Side-chain edits in a minibinder against an Eikenella immunity protein

A loop phenylalanine marked one edge of the binding site on the target, an Immunity protein 30 domain-containing protein from Eikenella. Beside it lay helices rich in acidic side chains, interspersed with hydrophobic patches. The binder was a helical protein of 65 residues. All structures and binding effects described here were computed, and none was tested by experiment.

Target sequence: MKNVLEYNRILSKYRGDFDNYWYDYLVFNAIEIIDKFNDSEWEFLLNDLKNKKDELWYVAFIDTLSEIENFHNALASCILIFDKSSYEVQVSIIDTMNSILGTKKVTRDIMKKIKYIVVDFAPKSSIDSIVFHSLLSKLDHSK

Starting binder sequence: MSDAEATSAFFARLRELAEENSGLPKEEAIAILIAPFREYFAQMKDRRRREQSAKRFLRLLRRID

The two are predicted to dock like this:
Amino acid sequence: MKNVLEYNRILSKYRGDFDNYWYDYLVFNAIEIIDKFNDSEWEFLLNDLKNKKDELWYVAFIDTLSEIENFHNALASCILIFDKSSYEVQVSIIDTMNSILGTKKVTRDIMKKIKYIVVDFAPKSSIDSIVFHSLLSKLDHSK
Amino acid sequence: MSDAEATSAFFARLRELAEENSGLPKEEAIAILIAPFREYFAQMKDRRRREQSAKRFLRLLRRID
């Protein structure tokens, strides 16, 4: 559990958009720690995600997930929190899932879960729409 | 110059470029940023730095959009 505590400590330092220290240093430290998570630590984190957390914490969390070794748990985390998340966190989740699916192959069942949770997402801007439709395109190719 | 310093300088320059072109329609202002970012991104080999730079860039574009 020391890895989970240290990971959460690093995420708590994220100050939002244009946080140079986060993007240049802290996010990589966080990724190195979560890549060390064993099954018990992942199970604890996934259960803890059911608790309410600050929007900034969710954004920092989602930022770390795109290139971690355990991309199945990264996707499971995204699926778990999507519906309860704010619009801005949902946009970040869509960005991250689009990135993972751009480089990784996952089961048809996971693809169906992702499509089901995002089906009603209504992008509010051109950039959000572009990324969302890129994700949908990847989900349709899994058929 | 360290990788972190180079990245911060690049994104500071992108923000300056966005400000210089803030009078343009947002589609044109966004388009001006794509080529410099694409060139910068193409030189990056580390997958995690590429990913974080892409997230950073998307957030900059969303501020304009």
């Amino acid at each position: 559990m020391k890895n989970v505590l240290e990971y959460n400590r690093i995420l708590s330092k994220y100050r939002g958009d244009f946080d140079n220290y986060w993007y240049d240093y802290l996010v990589f430290n966080a990724i190195e720690i979560i890549d060390k998570f064993n099954d018990s630590e992942w199970e604890f984190l996934l259960n803890d995600l059911k608790n309410k957390k600050d929007e900034l914490w969710y954004v920092a969390f989602i930022d770390t997930l795109s290139e971690i070794e355990n991309f199945h748990n990264a996707l499971a985390s995204c699926i778990l929190i999507f519906d309860k998340s704010s619009y801005e966190v949902q946009v970040s989740i869509i960005d991250t899932m689009n990135s993972i699916l751009g480089t990784k192959k996952v089961t048809r069942d996971i693809m169906k879960k992702i499509k089901y949770i995002v089906v009603d997402f209504a992008p509010k801007s051109s950039i959000d729409s572009i990324v969302f439709h890129s994700l949908l395109s990847k989900l349709d190719h899994s058929k | 110059m360290s990788d972190a310093e180079a990245t911060s300088a690049f994104f500071a320059r992108l923000r300056e470029l966005a400000e210089e072109n803030s009078g343009l329609p947002k589609e044109e202002a966004i388009a001006i940023l794509i080529a410099p970012f694409r060139e910068y991104f193409a030189q990056m080999k580390d997958r995690r730095r590429r990913e974080q730079s892409a997230k950073r860039f998307l957030r900059l574009l969303r501020r304009i959009d």

The binder's arginine-rich third helix ran across the site, while its first helix approached target Phe18, Asp24 and Tyr25. Each step applied several edits to the reference, meaning the best binder up to that point.

Step 1. With Arg47Tyr, Lys55Arg and Arg56Tyr, the binder was predicted to bind far more loosely. Tyr47 and Tyr56 still packed against the target but gave up salt bridges to its Glu67 and Asp24, respectively. Arg55 gained a bridge to target Asp63 and lost the hydrogen bond to Ser66. Removing positive charge from so acidic an interface probably outweighed the added aromatic packing.

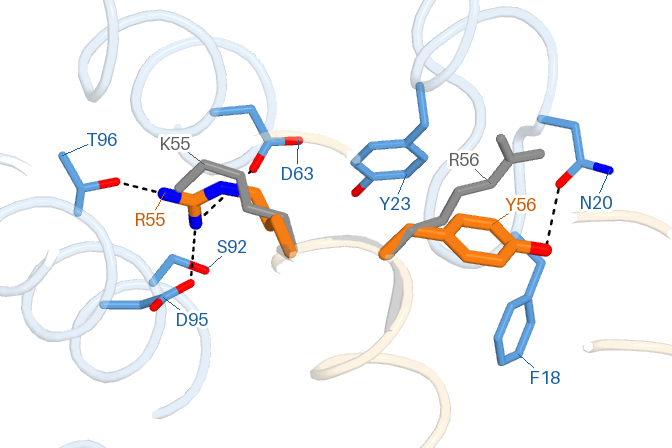
Lys55Arg and Arg56Tyr near target Asn20, Tyr23 and Asp63, with old side chains gray, new ones orange and target residues blue. Here and below, any dashes link polar atoms that lie close in one sampled model; the text follows the consensus of the predictions, so the two can differ.

Step 2. Following Gln52Ile, Arg59Lys, Leu60Arg and Arg63Glu, the modeled complex was less stable. Ile52 stayed on target Val27 and Phe28 but could not hydrogen-bond to the Asp63 backbone. Glu63 lost the salt bridge to target Asp17, while Lys59 acquired one, and Arg60 placed a charge against target Phe18. No single cause stood out.

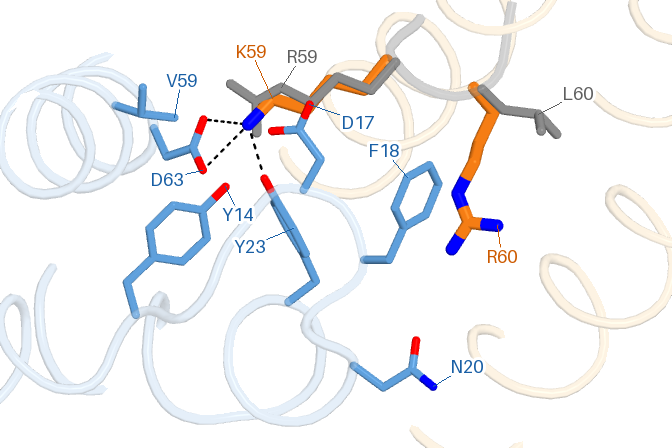
Arg59Lys and Leu60Arg near target Asp17, Phe18, Tyr23 and Asp63.

Step 3. Predictions for Arg15Gln, Arg59Trp and Asp65Asn suggested poorer binding. Trp59 rested on target Phe18, giving up the hydrogen bond to Tyr23 and the salt bridge to Asp63. Gln15 only grazed target Phe18, and Asn65 no longer held target Ser125, Ser126 or Ile127. Polar attachments were thus lost in two separate regions.

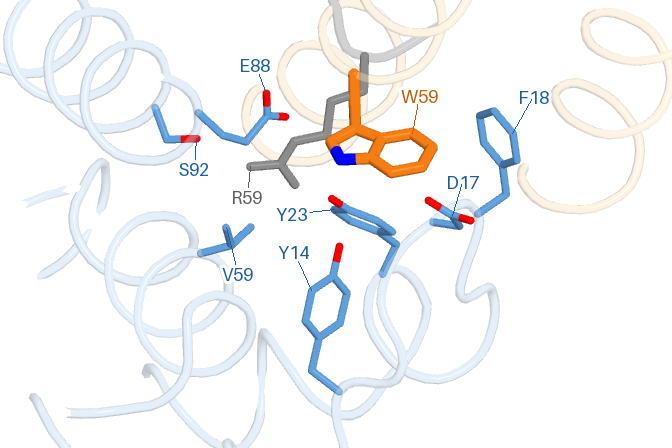
Arg59Trp near target Asp17, Phe18 and Tyr23.

Step 4. The Arg47Met, Arg56Thr, Leu58Ala and Asp65Glu variant was a much weaker predicted binder than the reference. It could not be placed reliably on the target, so its contacts were unknown. The edits removed the arginines paired with target Glu67 and Asp24 and shortened the side chain covering Val131, any of which may have mattered.

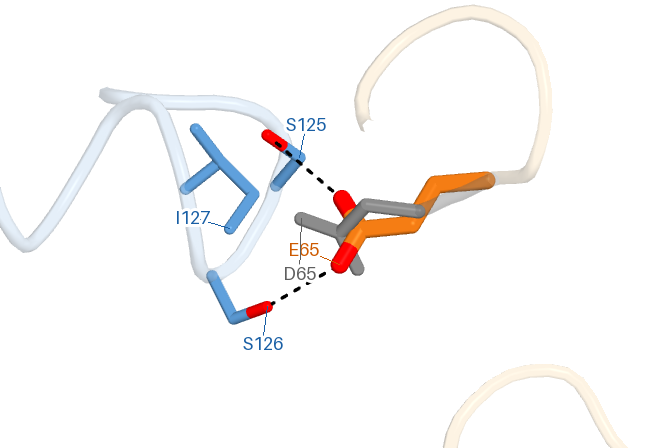
Asp65Glu near target Ser125, Ser126 and Ile127.

Step 5. Judged against the reference, Gln52Met, Arg56Lys and Leu60Val diminished predicted binding. Lys56 retained arginine's partners, and Val60 still touched target Phe18. Met52 kept the packing on target Val27 and Phe28 without glutamine's backbone hydrogen bond. The binder's first helix also lost contact with target Asp24 and Phe18, perhaps reflecting a shift in seating.

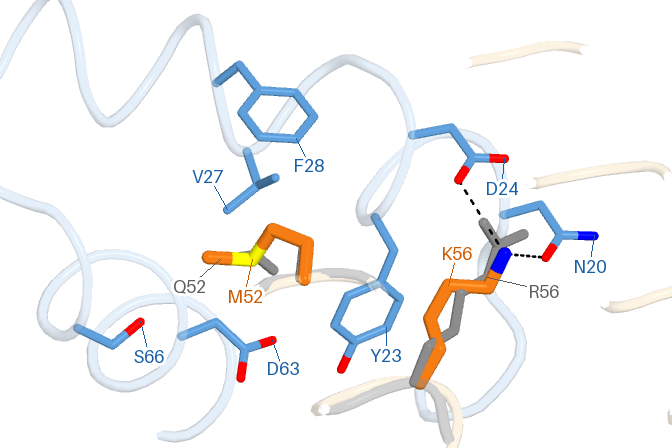
Gln52Met and Arg56Lys near target Asn20, Asp24, Val27 and Phe28.

Step 6. The binder carrying Ala4Leu, Arg48Lys and Arg62Tyr was expected to bind much more loosely. No dependable binding arrangement emerged. Tyrosine could not replace the salt bridges from Arg62 to target Asp95 and Asp128, and Leu4 added bulk where alanine had met target Asp24 and Tyr25. Lys48 at least conserved the charge.

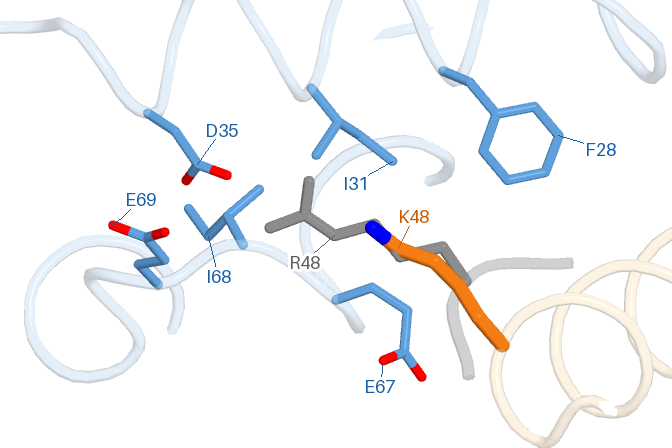
Arg48Lys near target Phe28, Ile31, Asp35 and Glu67.

Step 7. After Arg49Lys, Glu51Gly, Gln52Gly and Lys55Val, the complex was predicted to be far less stable. Its geometry was uncertain. The edits removed side chains that had hydrogen-bonded to target Ser66, Thr96 and Ser99, and adjacent glycines may also have loosened the binder's third helix.

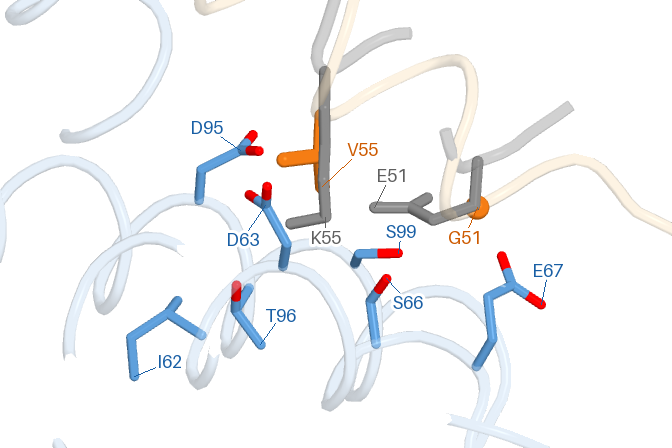
Glu51Gly and Lys55Val near target Asp63, Ser66, Thr96 and Ser99.

Step 8. Calculations on Arg59Lys, Leu60Ile and Arg63Lys suggested essentially unchanged binding, and the reference was kept. Lys59 maintained the hydrogen bond to target Tyr23 and formed its salt bridge with Asp17 instead of Asp63. Lys63 lost its own bridge to target Asp17, and Ile60 made only marginal contact with Phe18. This region apparently tolerated conservative exchanges.

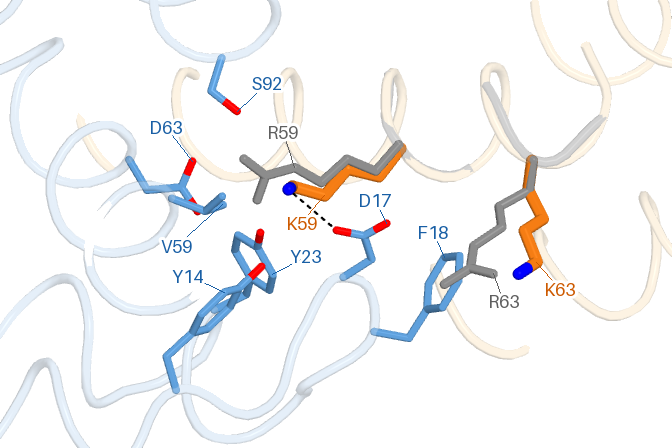
Arg59Lys and Arg63Lys near target Asp17, Phe18, Tyr23 and Asp63.

Step 9. The Thr7Ser, Ala12Asn, Arg15Glu and Leu60Phe variant was a stronger predicted binder and became the reference. On the first helix, Ser7 and Asn12 made new hydrogen bonds to target Asp24 and Asn20, respectively. Phe60 set an aromatic ring against target Phe18, which Glu15 scarcely reached. These additions plausibly outweighed the loss of the bridge from binder Arg56 to target Asp24, though their separate shares were unknown.

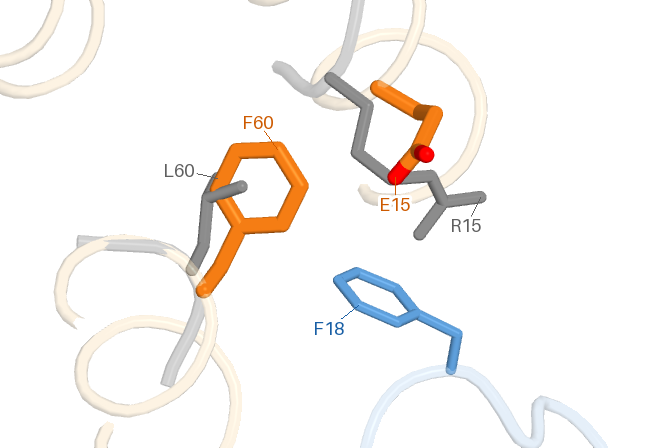
Leu60Phe and Arg15Glu beside target Phe18.

Step 10. Relative to the new reference, Arg48Glu, Arg56Ile, Arg59Leu and Asp65Asn greatly reduced predicted binding. The model gave no trustworthy placement. Glu48 reversed the charge facing target Asp35, while the aliphatic residues at binder positions 56 and 59 could not reproduce the polar links to target Asn20, Tyr23 and Asp63.

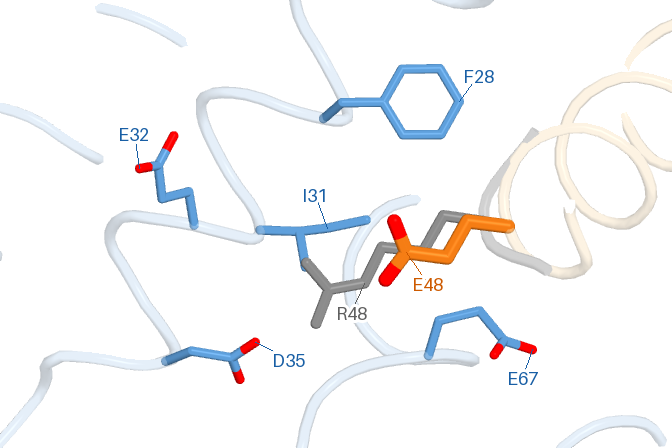
Arg48Glu near target Phe28, Asp35 and Glu67.

Step 11. With Asn12Ala, Leu58Met, Leu61Ala and Arg63His, the binder was predicted to bind more loosely. Ala12 forfeited the hydrogen bond to target Asn20, and Met58 lay against target Asp95 instead of the hydrophobic Val131. Ala61 and His63 kept their partners, target Ile127 and Phe18. The result was consistent with a useful role for Asn12 but did not isolate it.

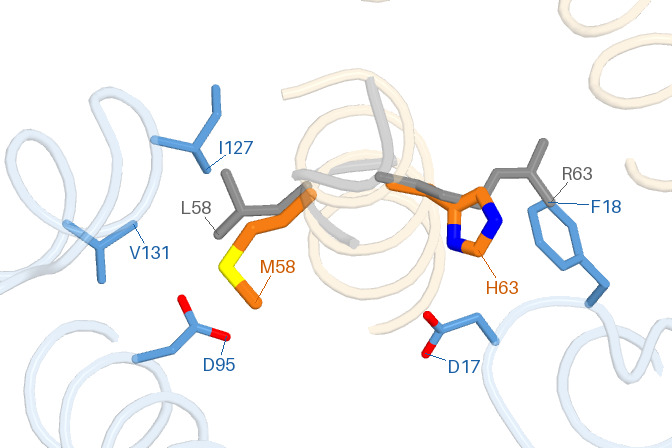
Leu58Met and Arg63His near target Phe18, Asp95 and Val131.

Step 12. Following Glu51Pro, Gln52Glu and Arg63Tyr, the computed complex was much less stable. Pro51 lost the hydrogen bonds to target Ser66 and Ser99 and probably strained the helix. Glu52 brought a charge onto target Val27 and Phe28 while losing contact with Ile31 and the Asp63 backbone. Tyr63 remained on target Phe18.

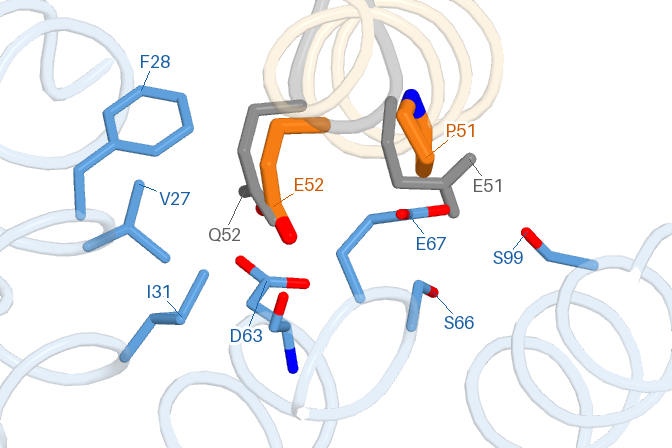
Gln52Glu and Glu51Pro near target Val27, Phe28, Ser66 and Ser99.

Step 13. Modeling Ser8Ala, Arg49Asp, Arg56Leu and Asp65Asn suggested far poorer binding. The variant found no well-defined position on the target. Ser8, Arg49 and Arg56 had all hydrogen-bonded to the target between Asp17 and Asp24, so the edits probably undermined that stretch collectively, while Asp49 added negative charge near an acidic surface.

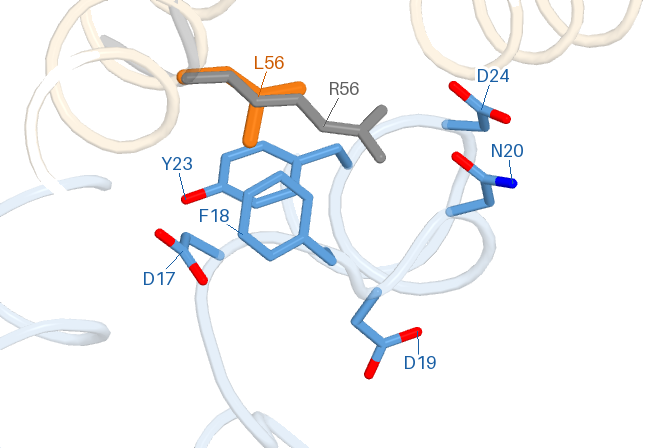
Arg56Leu, with the variant laid onto the earlier design's pose, near target Asp17, Asn20, Tyr23 and Asp24.

Step 14. The Gln52Phe, Lys55Asn and Arg59Trp variant was a weaker predicted binder than the reference. Phe52 packed broadly, reaching target Tyr23, but the shorter Asn55 lost target Asp63 and Thr96. Trp59 turned toward target Glu88, Val91 and Ser92, abandoning arginine's polar bonds, and binder Glu51 lost its serine partners. Added bulk apparently did not compensate.

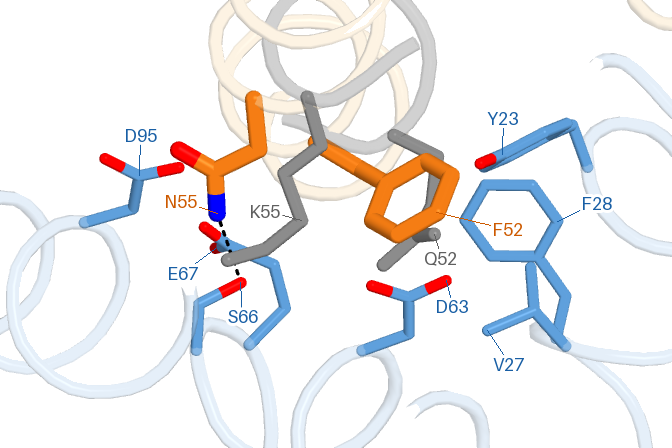
Gln52Phe and Lys55Asn near target Tyr23, Phe28, Asp63 and Ser66.

Step 15. Against the reference, Asn12Leu, Glu51Tyr and Asp65Leu sharply diminished predicted binding. Each edit removed hydrogen bonding to the target: to Asn20 from binder position 12, to Ser66 and Ser99 from 51, and to the Ser126 and Ile127 backbone from 65. Tyr51 removed a like-charge encounter with target Glu67, but this seemingly counted for less.

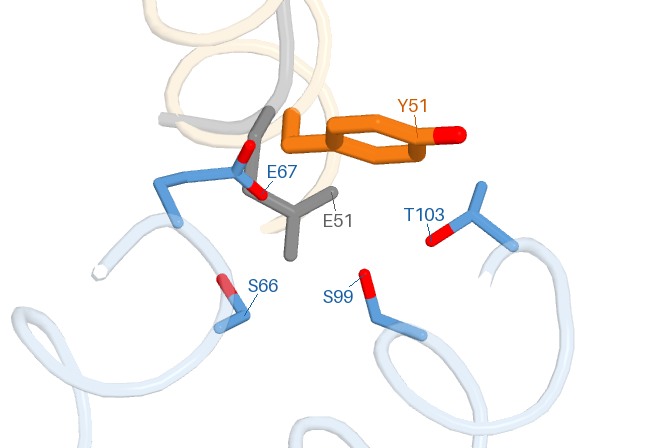
Glu51Tyr near target Ser66, Glu67 and Ser99.

Step 16. With Arg48Lys, Gln52Ile and Arg63Glu, the binder was predicted to bind more tightly and became the reference. Lys48 preserved the salt bridge to target Asp35, Ile52 gave target Val27, Phe28 and Ile31 a fully nonpolar partner, and Glu63 stayed on Phe18. Binder Arg56 regained its bridge to target Asp24, although Asp65 lost its backbone hydrogen bonds. All these edits had appeared in less favorable combinations in steps 2 or 6, so their value probably depended on context.

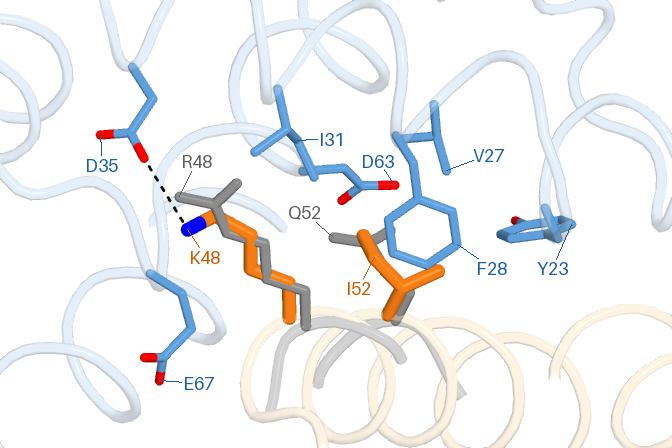
Arg48Lys and Gln52Ile near target Val27, Phe28, Ile31 and Asp35.

Step 17. After Lys48Leu, Arg59Gly and Arg62Lys, the modeled complex was far less stable. Leu48 kept the hydrophobic packing but lost the bridge to target Asp35, and Gly59 surrendered target Phe18, Tyr23 and Asp63. Lys62 bridged to target Glu88 and Asp128 but left Asp95, Val91 and Ile127, suggesting that charge alone did not replace arginine there.

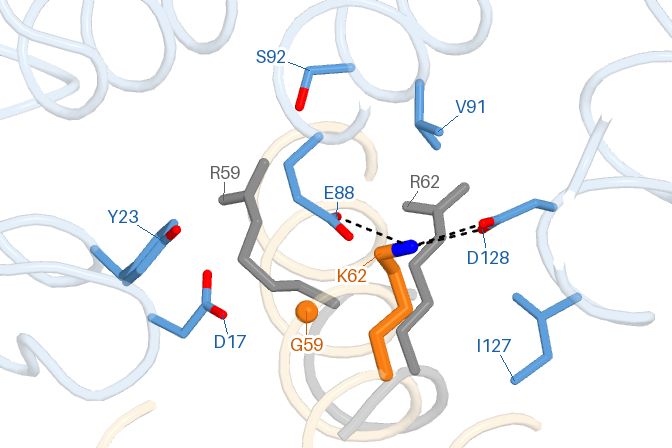
Arg62Lys and Arg59Gly near target Tyr23, Glu88, Val91 and Asp128.

Step 18. Predictions for Ala4Tyr, Ser7Lys and Phe60Tyr indicated much poorer binding. Tyr4 left target Tyr25, Lys7 made no stable contact in place of the hydrogen bond to Asp24, and binder Asn12 lost target Asn20. Tyr60 still packed on target Phe18. The larger side chains may have displaced the first helix.

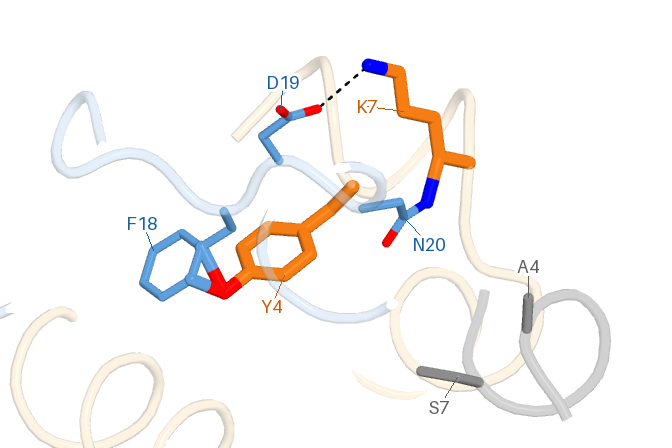
Ala4Tyr and Ser7Lys, with the old binder laid onto the new pose, near target Phe18, Asp19 and Asn20.

Step 19. The Ile52Val, Arg59Lys and Asp65Glu variant was a roughly equivalent predicted binder, and the reference was retained. The shorter Val52 no longer reached target Ile31. Lys59 kept the bridge to target Asp63 and hydrogen-bonded to Tyr14 instead of Tyr23, while Glu65 added a hydrogen bond to target Ser125. Small gains and losses appeared to cancel.

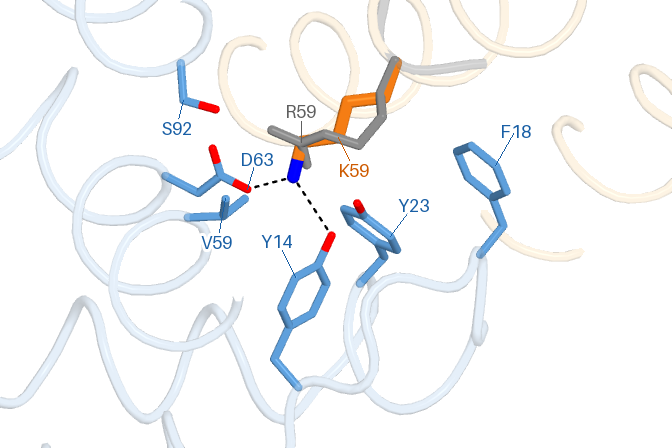
Arg59Lys near target Tyr14, Phe18, Tyr23 and Asp63.

The best design overall came from step 16 and carried Thr7Ser, Ala12Asn, Arg15Glu, Arg48Lys, Gln52Ile, Leu60Phe and Arg63Glu. It was predicted to bind far better than the starting binder, with a confidently modeled interface.

Final binder sequence: MSDAEASSAFFNRLEELAEENSGLPKEEAIAILIAPFREYFAQMKDRKRREISAKRFLRFLREID

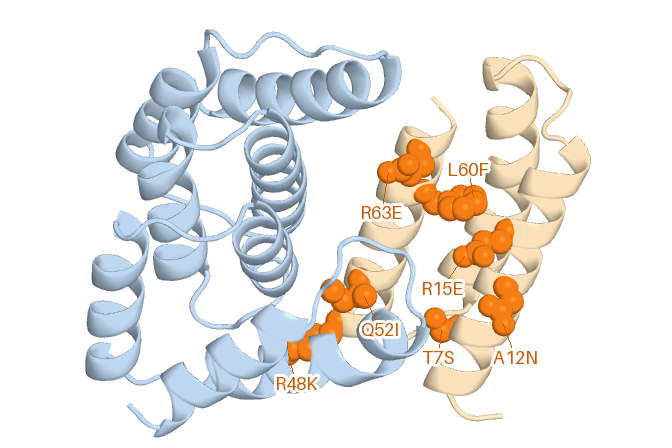
The final complex, with the target pale blue, the binder pale orange and side chains that differ from the start as orange spheres.

Because edits were always combined, the preferences of individual positions remained inferences. The predictions favored long, basic side chains along the binder's third helix, at positions 47, 48, 56, 59 and 62, facing target Glu67, Asp35, Asp24, Asp63 and the Asp95–Asp128 pair, respectively. Lysine could serve at 48 and 59, whereas arginine was preferred at 56 and 62. Binder Glu51 and Lys55 supplied hydrogen bonds to target Ser66, Thr96 and Ser99.

Among the hydrophobic contacts, the predictions favored isoleucine or valine at binder position 52 against target Val27 and Phe28, leucine at 58 against Val131, and phenylalanine at 60 against Phe18. The first helix fared best with a small residue at 4 and short polar ones at 7, 8 and 12, facing target Asp24 and Asn20. Binder position 63 accepted either charge, and 65 suited an acidic residue. The predictions disfavored neutralizing or reversing the basic anchors, trading hydrogen bonds for bulk, enlarging the first helix's contact residues, and placing glycine or proline within the third helix.